# Reading an Interface Swap by Swap: A Nanobody Against a DUF4296 Protein

## The starting pose

The target is a DUF4296 domain-containing protein, and the binder is a nanobody, a single-domain antibody fragment that usually meets its target through three variable loops. Every structure here is computed, and every gain or loss in binding is a prediction model's judgement of the interface, not a laboratory measurement.

Target sequence: MVQRLAVLGLAVLIIAGCKKQEQTKFTPPPDGKVTKELADKYIKAAKALELAIVRHQTYIRDFMRRFKIDSLSQLQDTAFIREHPEVMDAWQRLQRRWKEAEQDAYRRAGLTEDAFNWIGMALTDTINADIREYVQKALTAE

Starting binder sequence: QVQLVESGGGLVQAEGSLRLSCLVSGDIIILYLMGWYRQAPGKQREFVARITFTGIPDYADSVRGRFTISKDNSKKTLYLQMGSLQPEDTAVYYCRLEYDDDYWGQGTQVTVSS

In silico complex, binder last:
């Protein structure tokens, strides 16, 4: 116990541990309002996510072609999964690639995942009706 | 394996409110487009509301202004806040994940008494 804490304390204590925890936290505004600054970051992340989703759909189509899968519902079939571990390995790699792209979208927009999710929920509140319209306009404009 | 499990249904008086939840389990699917559908006895299943991954909602005209769809990605949970409920809202409500149209929940009953 003490040796592991000392190693982490020596290498990480002053800089990485504290910074990592603080940098990953998001505290929702206490009034529940989405500021324009948060909305603009949300728009940036959302646009990046939409592009990543389109790109990922291409990867899924290539995956389905490669393994001759007619429907993603086949991945719910326990007998199929048991008989074809190579398909599930490839699918898991695709899911990890998606997670990385998702996290990149948040990071590049200056948001944490928690902040993005909070904003998406908060925009449904009536106190955010005007800023919700602003966001929706930006996300549906070409 | 993807599973959708609805909850929060029940009996409520007219003008009352209910909040439905749909928990999505499984690691395989992007929660791209999620929605709520409903089916009253003897009627076809009908669209109620849907929401994109990035939170853009769409509503059937019959519920616009009364119902609010939302999603919590961290909890993998879709919500339907139903207000100003009327007896005509009585139905089984189904959660749907519209990625390739394959994933439905088993439904939760909502009954609105007059």
């Amino acid at each position: 116990m003490v040796q592991r804490l000392a190693v982490l304390g020596l290498a990480v204590l002053i800089i990485a541990g504290c910074k990592k925890q603080e940098q990953t936290k998001f505290t929702p505004p206490p009034d529940g309002k989405v500021t324009k600054e948060l909305a603009d970051k949300y728009i940036k992340a959302a646009k990046a996510l939409e592009l990543a989703i389109v790109r990922h759909q291409t990867y899924i189509r290539d995956f389905m072609r490669r393994f001759k899968i007619d429907s993603l519902s086949q991945l719910q079939d326990t007998a199929f999964i048991r008989e074809h571990p190579e398909v599930m390995d490839a699918w898991q790699r695709l899911q990890r690639r998606w997670k990385e792209a998702e996290q990149d979208a948040y990071r590049r927009a200056g948001l944490t995942e928690d902040a993005f999710n909070w904003i998406g929920m908060a925009l449904t509140d009536t106190i955010n009706a005007d800023i919700r319209e602003y966001v929706q306009k930006a996300l549906t404009a070409e | 394996q993807v599973q959708l499990v609805e909850s929060g249904g029940g009996l409520v008086q007219a003008e009352g409110s209910l909040r439905l939840s749909c928990l999505v389990s499984g690691d395989i699917i992007i929660l791209y487009l999620m929605g709520w559908y409903r089916q009253a006895p003897g009627k076809q299943r009908e669209f109620v509301a849907r929401i994109t991954f990035t939170g853009i909602p769409d509503y059937a005209d019959s519920v616009r202004g009364r119902f609010t769809i939302s999603k919590d990605n961290s909890k993998k949970t879709l919500y339907l806040q139903m207000g100003s409920l009327q007896p005509e809202d009585t139905a089984v409500y189904y959660c749907r994940l519209e990625y390739d149209d394959d994933y439905w929940g088993q439904g939760t009953q909502v009954t609105v008494s007059s």

Numbering simply runs along each chain as shown, not by an antibody scheme.

In the starting pose the nanobody lies across a helical surface of the target. From the binder's first loop, Ile30 packs against the target's His56 and Trp98, Tyr32 rests on the target's Ile53, and the backbone of Asp27 hydrogen-bonds to Gln95. In the second loop, Phe53 sits among the target's Leu49, Ile53 and Trp98. Its neighbour Thr54 hydrogen-bonds to Glu50 and, through its backbone, to Tyr42, while Ile56 covers Leu139 and Thr140. The third loop is lighter: Tyr99 and Asp100 both lean on the target's Leu72. Framework residues Gln1, Ser70 and Tyr79 add contacts at the rim.

## Position 28 in the first loop, position 56 in the second

The first step makes the swap p.Ile28Lys. Ile28 lies in the first loop and has no steady contact with the target in this pose. The variant underperforms in silico by a wide margin, so the current lead remains the starting design. The model finds no placement for the lysine variant that it trusts. Replacing an oily side chain with a charged one may be poorly tolerated here, though the contacts do not show why.

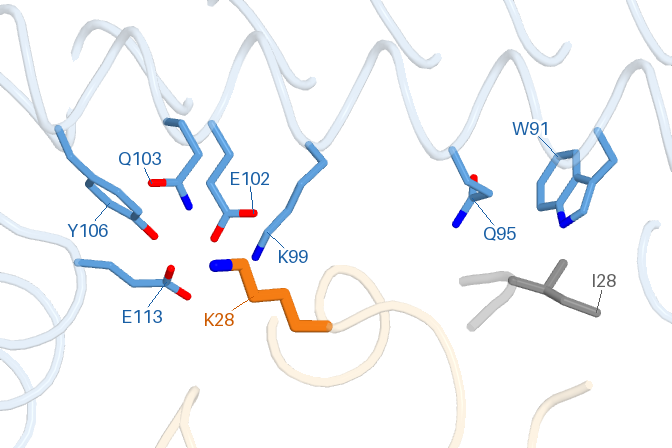
Close-up of p.Ile28Lys laid onto the earlier pose, with the old side chain in gray, the new one in orange and target residues, including Trp91, Gln95 and Glu102, in blue. Only one of the repeated predictions is pictured each time, with dashes for its possible hydrogen bonds; the text counts only contacts that most of the models share.

The next step turns to the second loop with p.Ile56Tyr. Ile56 packs on the target's Leu139 and Thr140. Predicted affinity decreases sharply, and the lead is unchanged. Again no reliable pose emerges. A plausible reading is that a bulky, rigid ring does not fit where the slimmer isoleucine did.

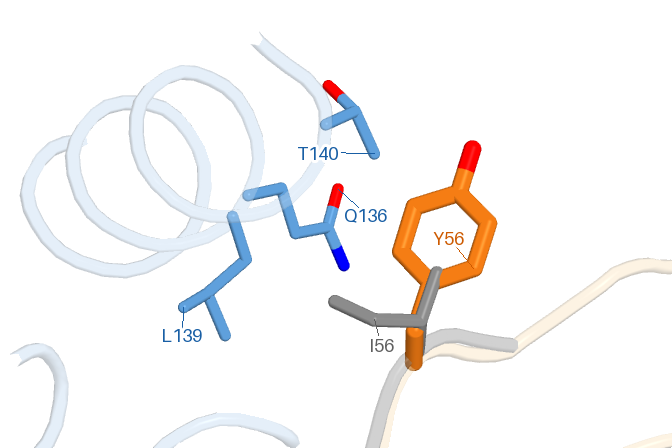
Close-up of p.Ile56Tyr laid onto the earlier pose, near the target's Gln136, Leu139 and Thr140.

## The third loop at position 100, and Tyr32

In this step the swap is p.Asp100Asn, in the third loop, where the aspartate packs on the target's Leu72. Computed binding stays about level, and the swap is not carried forward. The asparagine side chain hydrogen-bonds to the backbone of Gln57 and packs on Gln57 and Ile60, while the binder's neighbouring Asp101 gains a hydrogen bond to the backbone of Leu72. These new polar contacts may simply offset what the aspartate gave.

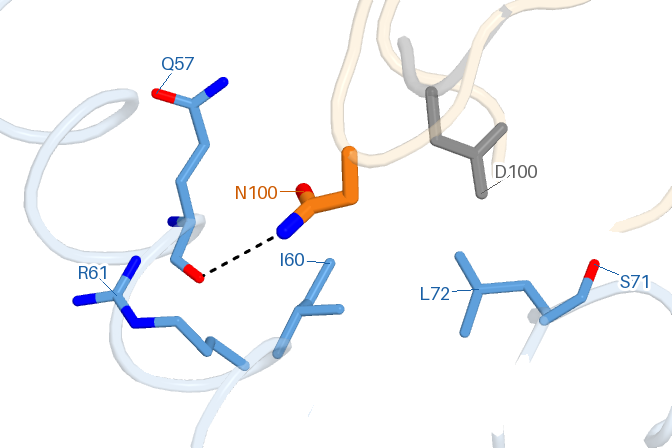
Close-up of p.Asp100Asn, with the target's Gln57, Ile60 and Leu72 among the residues drawn.

The following step tests p.Tyr32His in the first loop. The tyrosine packs on the target's Ile53. In the prediction the variant ranks level with the current lead, which stays in place. The histidine makes no steady contact, and the whole pose shifts. Other parts of the interface may compensate for the lost ring, but the shift makes that hard to pin down.

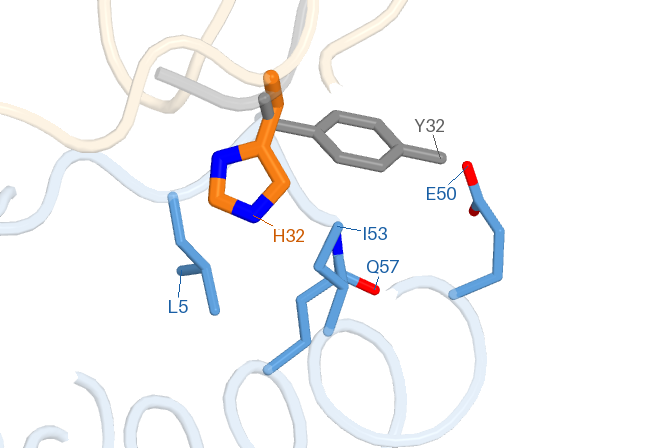
Close-up of p.Tyr32His, showing the target's Glu50, Ile53 and Gln57 among its neighbours.

Position 100 returns with p.Asp100Ser, replacing the same aspartate that leans on Leu72. This time the variant ranks far worse in the prediction, and the lead holds. The model gives no dependable pose. Losing the negative charge cannot be the whole story, since uncharged asparagine held level at this position; the contacts leave the drop unexplained.

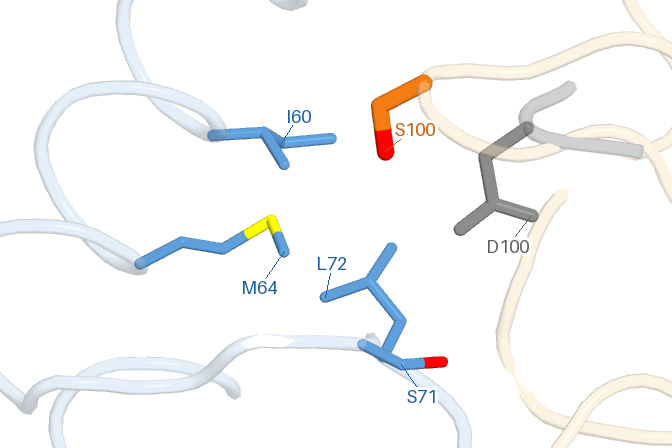
Close-up of p.Asp100Ser, with the target's Ile60, Met64, Ser71 and Leu72.

## Position 57, at the end of the second loop

Here the swap is p.Pro57Thr. The proline comes close to the target's Gln136 but makes only marginal contact. The variant comes out ahead in the prediction and becomes the current lead. Thr57 now forms a hydrogen bond from its backbone to Gln136. Proline is the one standard residue whose backbone lacks an N–H within a chain, so removing it may make such a bond easier to form.

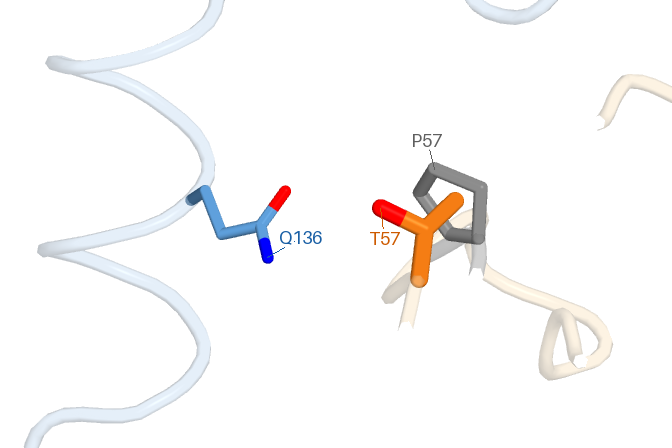
Close-up of p.Pro57Thr beside the target's Gln136.

## Paired and single swaps at positions 28, 53, 56 and 100

With Thr57 in place, Ile28 packs on the target's Leu72 and Trp91, and Ile56 still covers Leu139 and Thr140. One step changes both, with p.Ile28Met and p.Ile56Asp. Computed binding goes down heavily, and neither swap is kept. The model commits to no pose. An aspartate placed on an oily patch, not far from the target's Glu50, is a likely liability, but the pairing hides how much each swap contributes.

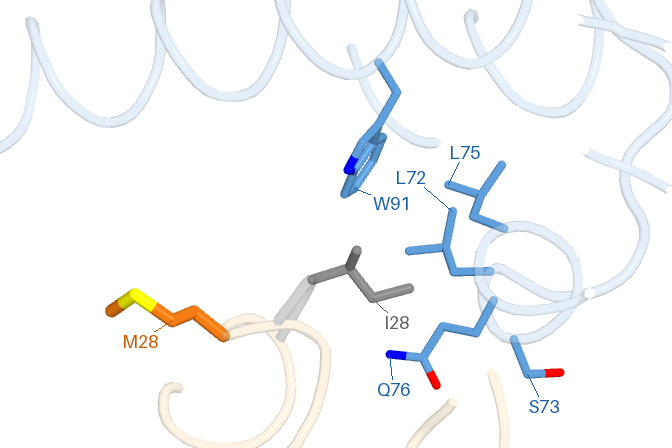
Close-up of p.Ile28Met laid onto the earlier pose, near the target's Leu72, Gln76 and Trp91.

Another pair follows: p.Phe53Ser and p.Asp100Glu. Phe53 packs on the target's Leu49 and Ile53; Asp100 packs on Leu72 and its side chain hydrogen-bonds to that residue's backbone. The double variant falls far behind the lead in silico and is set aside. Ser53 makes only slight contact with Ile53, and Glu100 keeps the packing on Leu72 but not the hydrogen bond. The pose shifts, costing Thr54 its hydrogen bond to Glu50 and Ser70 its packing on Thr124. Loss of the large aromatic side chain fits the result, though the two swaps are not separated.

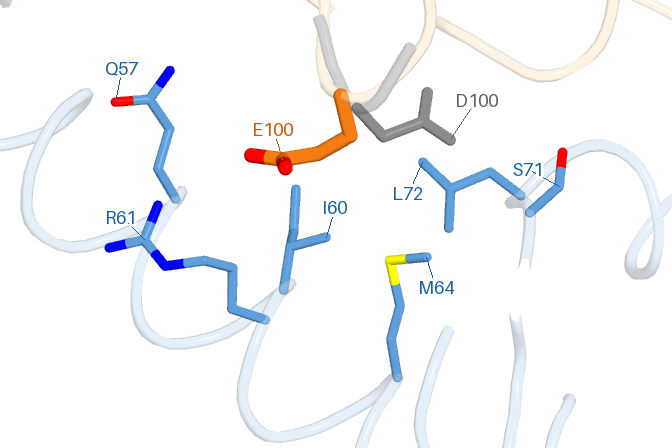
Close-up of p.Asp100Glu, with the target's Gln57, Met64 and Leu72 among the residues drawn.

The next pair is p.Ile28Arg with p.Phe53Trp. The isoleucine rests on the target's Leu72 and Trp91, the phenylalanine on Leu49 and Ile53. Predicted affinity decreases greatly, leaving the lead as it was. No credible pose is returned, so there are no new contacts to interpret. The arginine's charge and the tryptophan's size are both possible causes.

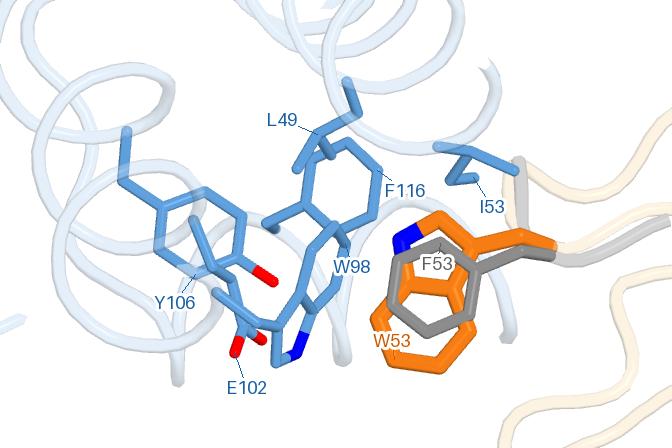
Close-up of p.Phe53Trp laid onto the earlier pose, near the target's Leu49, Ile53 and Trp98.

Now p.Ile28Arg stands alone, removing the same packing on Leu72 and Trp91. It too ranks much worse, and the lead does not change. The pose is again unreliable. The arginine is therefore enough to cause a large predicted loss without help, plausibly because a charged group replaces an oily one beside Leu72 and Trp91. What Trp53 would do by itself remains unknown.

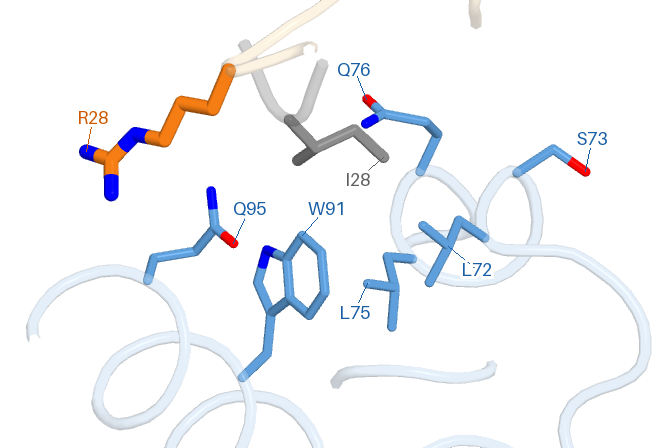
Close-up of p.Ile28Arg, with the target's Leu72, Trp91 and Gln95 among the residues drawn.

## Thr54, Gly26 and Phe53

This step makes p.Thr54Trp in the second loop. The threonine is busy: its backbone hydrogen-bonds to the target's Tyr42, its side chain hydrogen-bonds to Glu50, and it packs on Ala46 and Glu50. The variant underperforms badly in silico and is dropped. The model no longer offers a firm pose. Tryptophan is probably too large for a spot that a small polar residue fills.

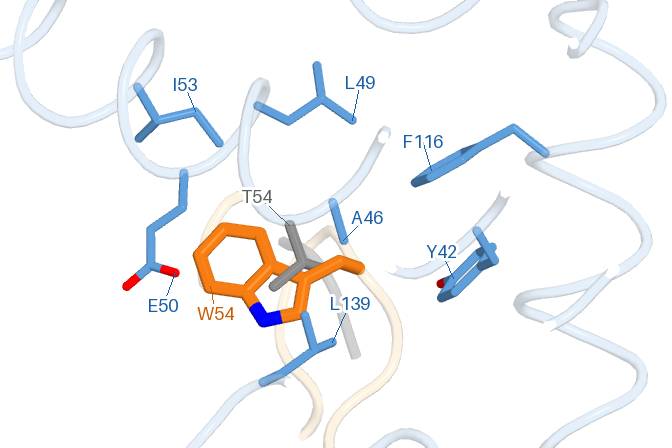
Close-up of p.Thr54Trp, with the target's Tyr42, Ala46 and Glu50 among the residues drawn.

The swap p.Gly26Ser comes next, at the start of the first loop, where the glycine has no steady target contact. Even so, computed binding drops far below the lead, which is retained. Ser26 also touches nothing steadily, but the pose shifts; Tyr99 gains packing on the target's Ile60, and Asp101 a hydrogen bond to Ser71. The contacts do not explain the loss, and they show that added contacts need not mean better predicted binding.

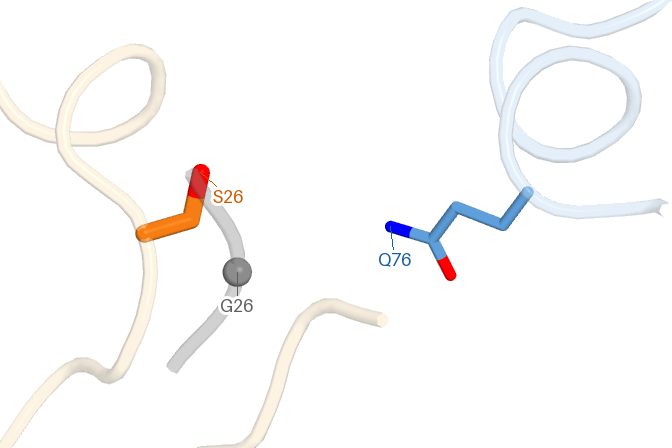
Close-up of p.Gly26Ser, with the target's Gln76.

Then comes p.Phe53Leu, which changes the aromatic residue packed on the target's Leu49 and Ile53. The result is far worse in the prediction, and Phe53 stays. Leu53 packs on Ile53 and Trp98 but no longer on Leu49, while Tyr99 picks up Ile60. Leucine is oily too, so oiliness alone appears insufficient; the size or aromaticity of phenylalanine may matter.

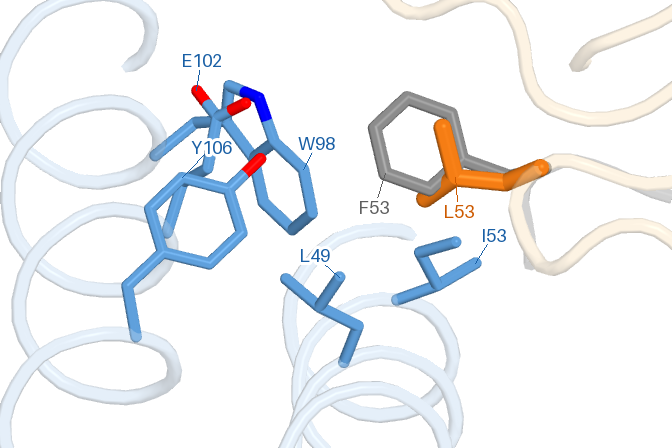
Close-up of p.Phe53Leu, with the target's Leu49, Ile53 and Trp98 among the residues drawn.

## Positions 31 and 55, at the loop tips

Two swaps arrive together: p.Leu31Pro in the first loop and p.Gly55Trp in the second. Leu31 has no steady target contact, and Gly55 only grazes Tyr42. The pair outperforms the lead in silico, and both swaps are carried forward. Pro31 still makes no steady contact. Trp55 packs on the target's Phe116, Asn117, Gly120 and Met121, and its backbone hydrogen-bonds to Arg132. Nearby, framework residues Ser70, Asp72 and Asn73 gain hydrogen bonds, the first to Thr124 and the other two to Asn117. The broad aromatic surface of tryptophan is a likely contributor, but proline's share is untested.

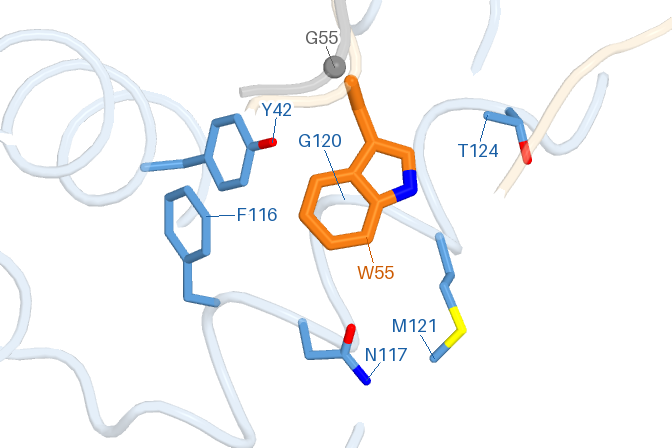
Close-up of p.Gly55Trp, with the target's Phe116, Asn117, Gly120 and Met121 among the residues drawn.

## Positions 56 and 100 together

This step combines p.Ile56Arg with p.Asp100Ala. In the current lead, Ile56 packs on the target's Gln136, Leu139 and Thr140, while Asp100 has only a glancing contact with Met64. The double variant ranks better in the prediction, and both swaps enter the lead. Arg56 forms a salt bridge with Glu50, hydrogen-bonds through its side chain to the backbone of Leu139 and still packs on that residue. Ala100 packs on Leu72. As the pose shifts, Tyr99 reaches Trp91 and Asp101 hydrogen-bonds to the backbone of Leu72, although Thr57 loses its backbone bond to Gln136. The pairing of opposite charges at Arg56 and Glu50 offers a sensible reason, but alanine's part cannot be separated.

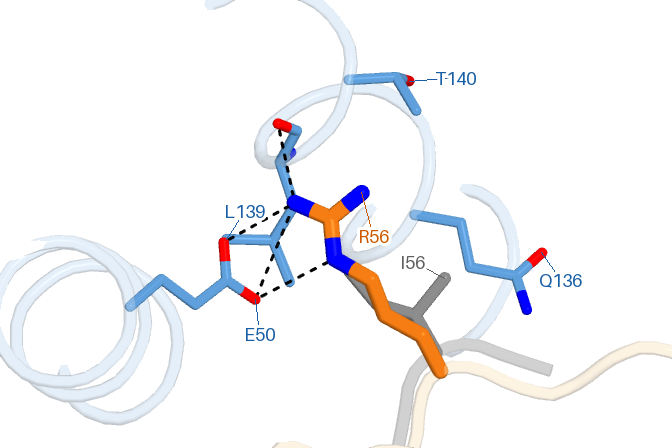
Close-up of p.Ile56Arg, with the target's Glu50, Gln136, Leu139 and Thr140.

## The assembled interface

That lead is the overall best design. It carries p.Leu31Pro, p.Gly55Trp, p.Ile56Arg, p.Pro57Thr and p.Asp100Ala, and its predicted binding is far better than that of the starting design.

Final binder sequence: QVQLVESGGGLVQAEGSLRLSCLVSGDIIIPYLMGWYRQAPGKQREFVARITFTWRTDYADSVRGRFTISKDNSKKTLYLQMGSLQPEDTAVYYCRLEYADDYWGQGTQVTVSS

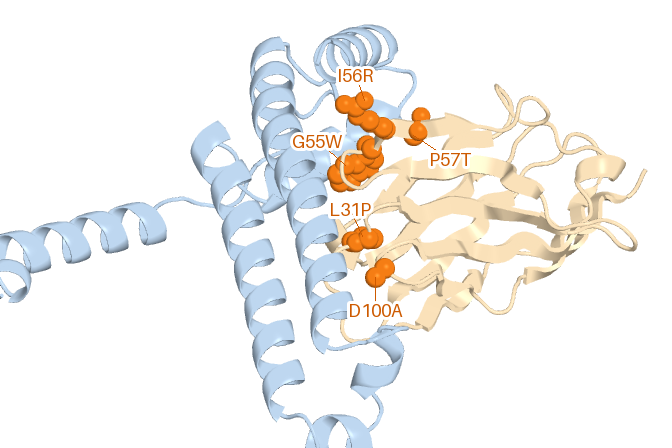
The whole final complex, with the target in pale blue, the binder in pale orange and the side chains that differ from the start as orange spheres.

## What this target wants from a binder

The predictions favor a second loop that does most of the work. Position 53 needs phenylalanine against the target's Leu49, Ile53 and Trp98: leucine falls well short, and serine and tryptophan fail in pairs that leave their own effects unsettled. Position 54 favors a small polar residue, threonine, near Tyr42, Ala46 and Glu50. Position 55 appears to reward a broad aromatic surface over Phe116, Asn117, Gly120 and Met121. Position 56 seems to suit arginine, which can reach Glu50 and Leu139, but not tyrosine; aspartate is doubtful. Threonine serves better than proline at position 57, even though its hydrogen bond to Gln136 is absent from the final pose.

Around that core, position 28 is best left as isoleucine, with lysine and arginine avoided, and Gly26 is best left alone. Tyr32 tolerates histidine in the starting design, yet in the final pose it contacts Ile53, His56 and Gln57. Position 100 depends on its surroundings: asparagine holds level and serine fails in the starting design, while alanine appears only in a successful pair. Beside it, Tyr99 and Asp101 supply aromatic and polar contacts around His56, Ser71, Leu72 and Trp91. The broad lesson the predictions support is to match oily patches with well-fitted oily or aromatic groups, meet Glu50 with positive charge or a hydrogen bond, and avoid bulk or charge where neither has a partner.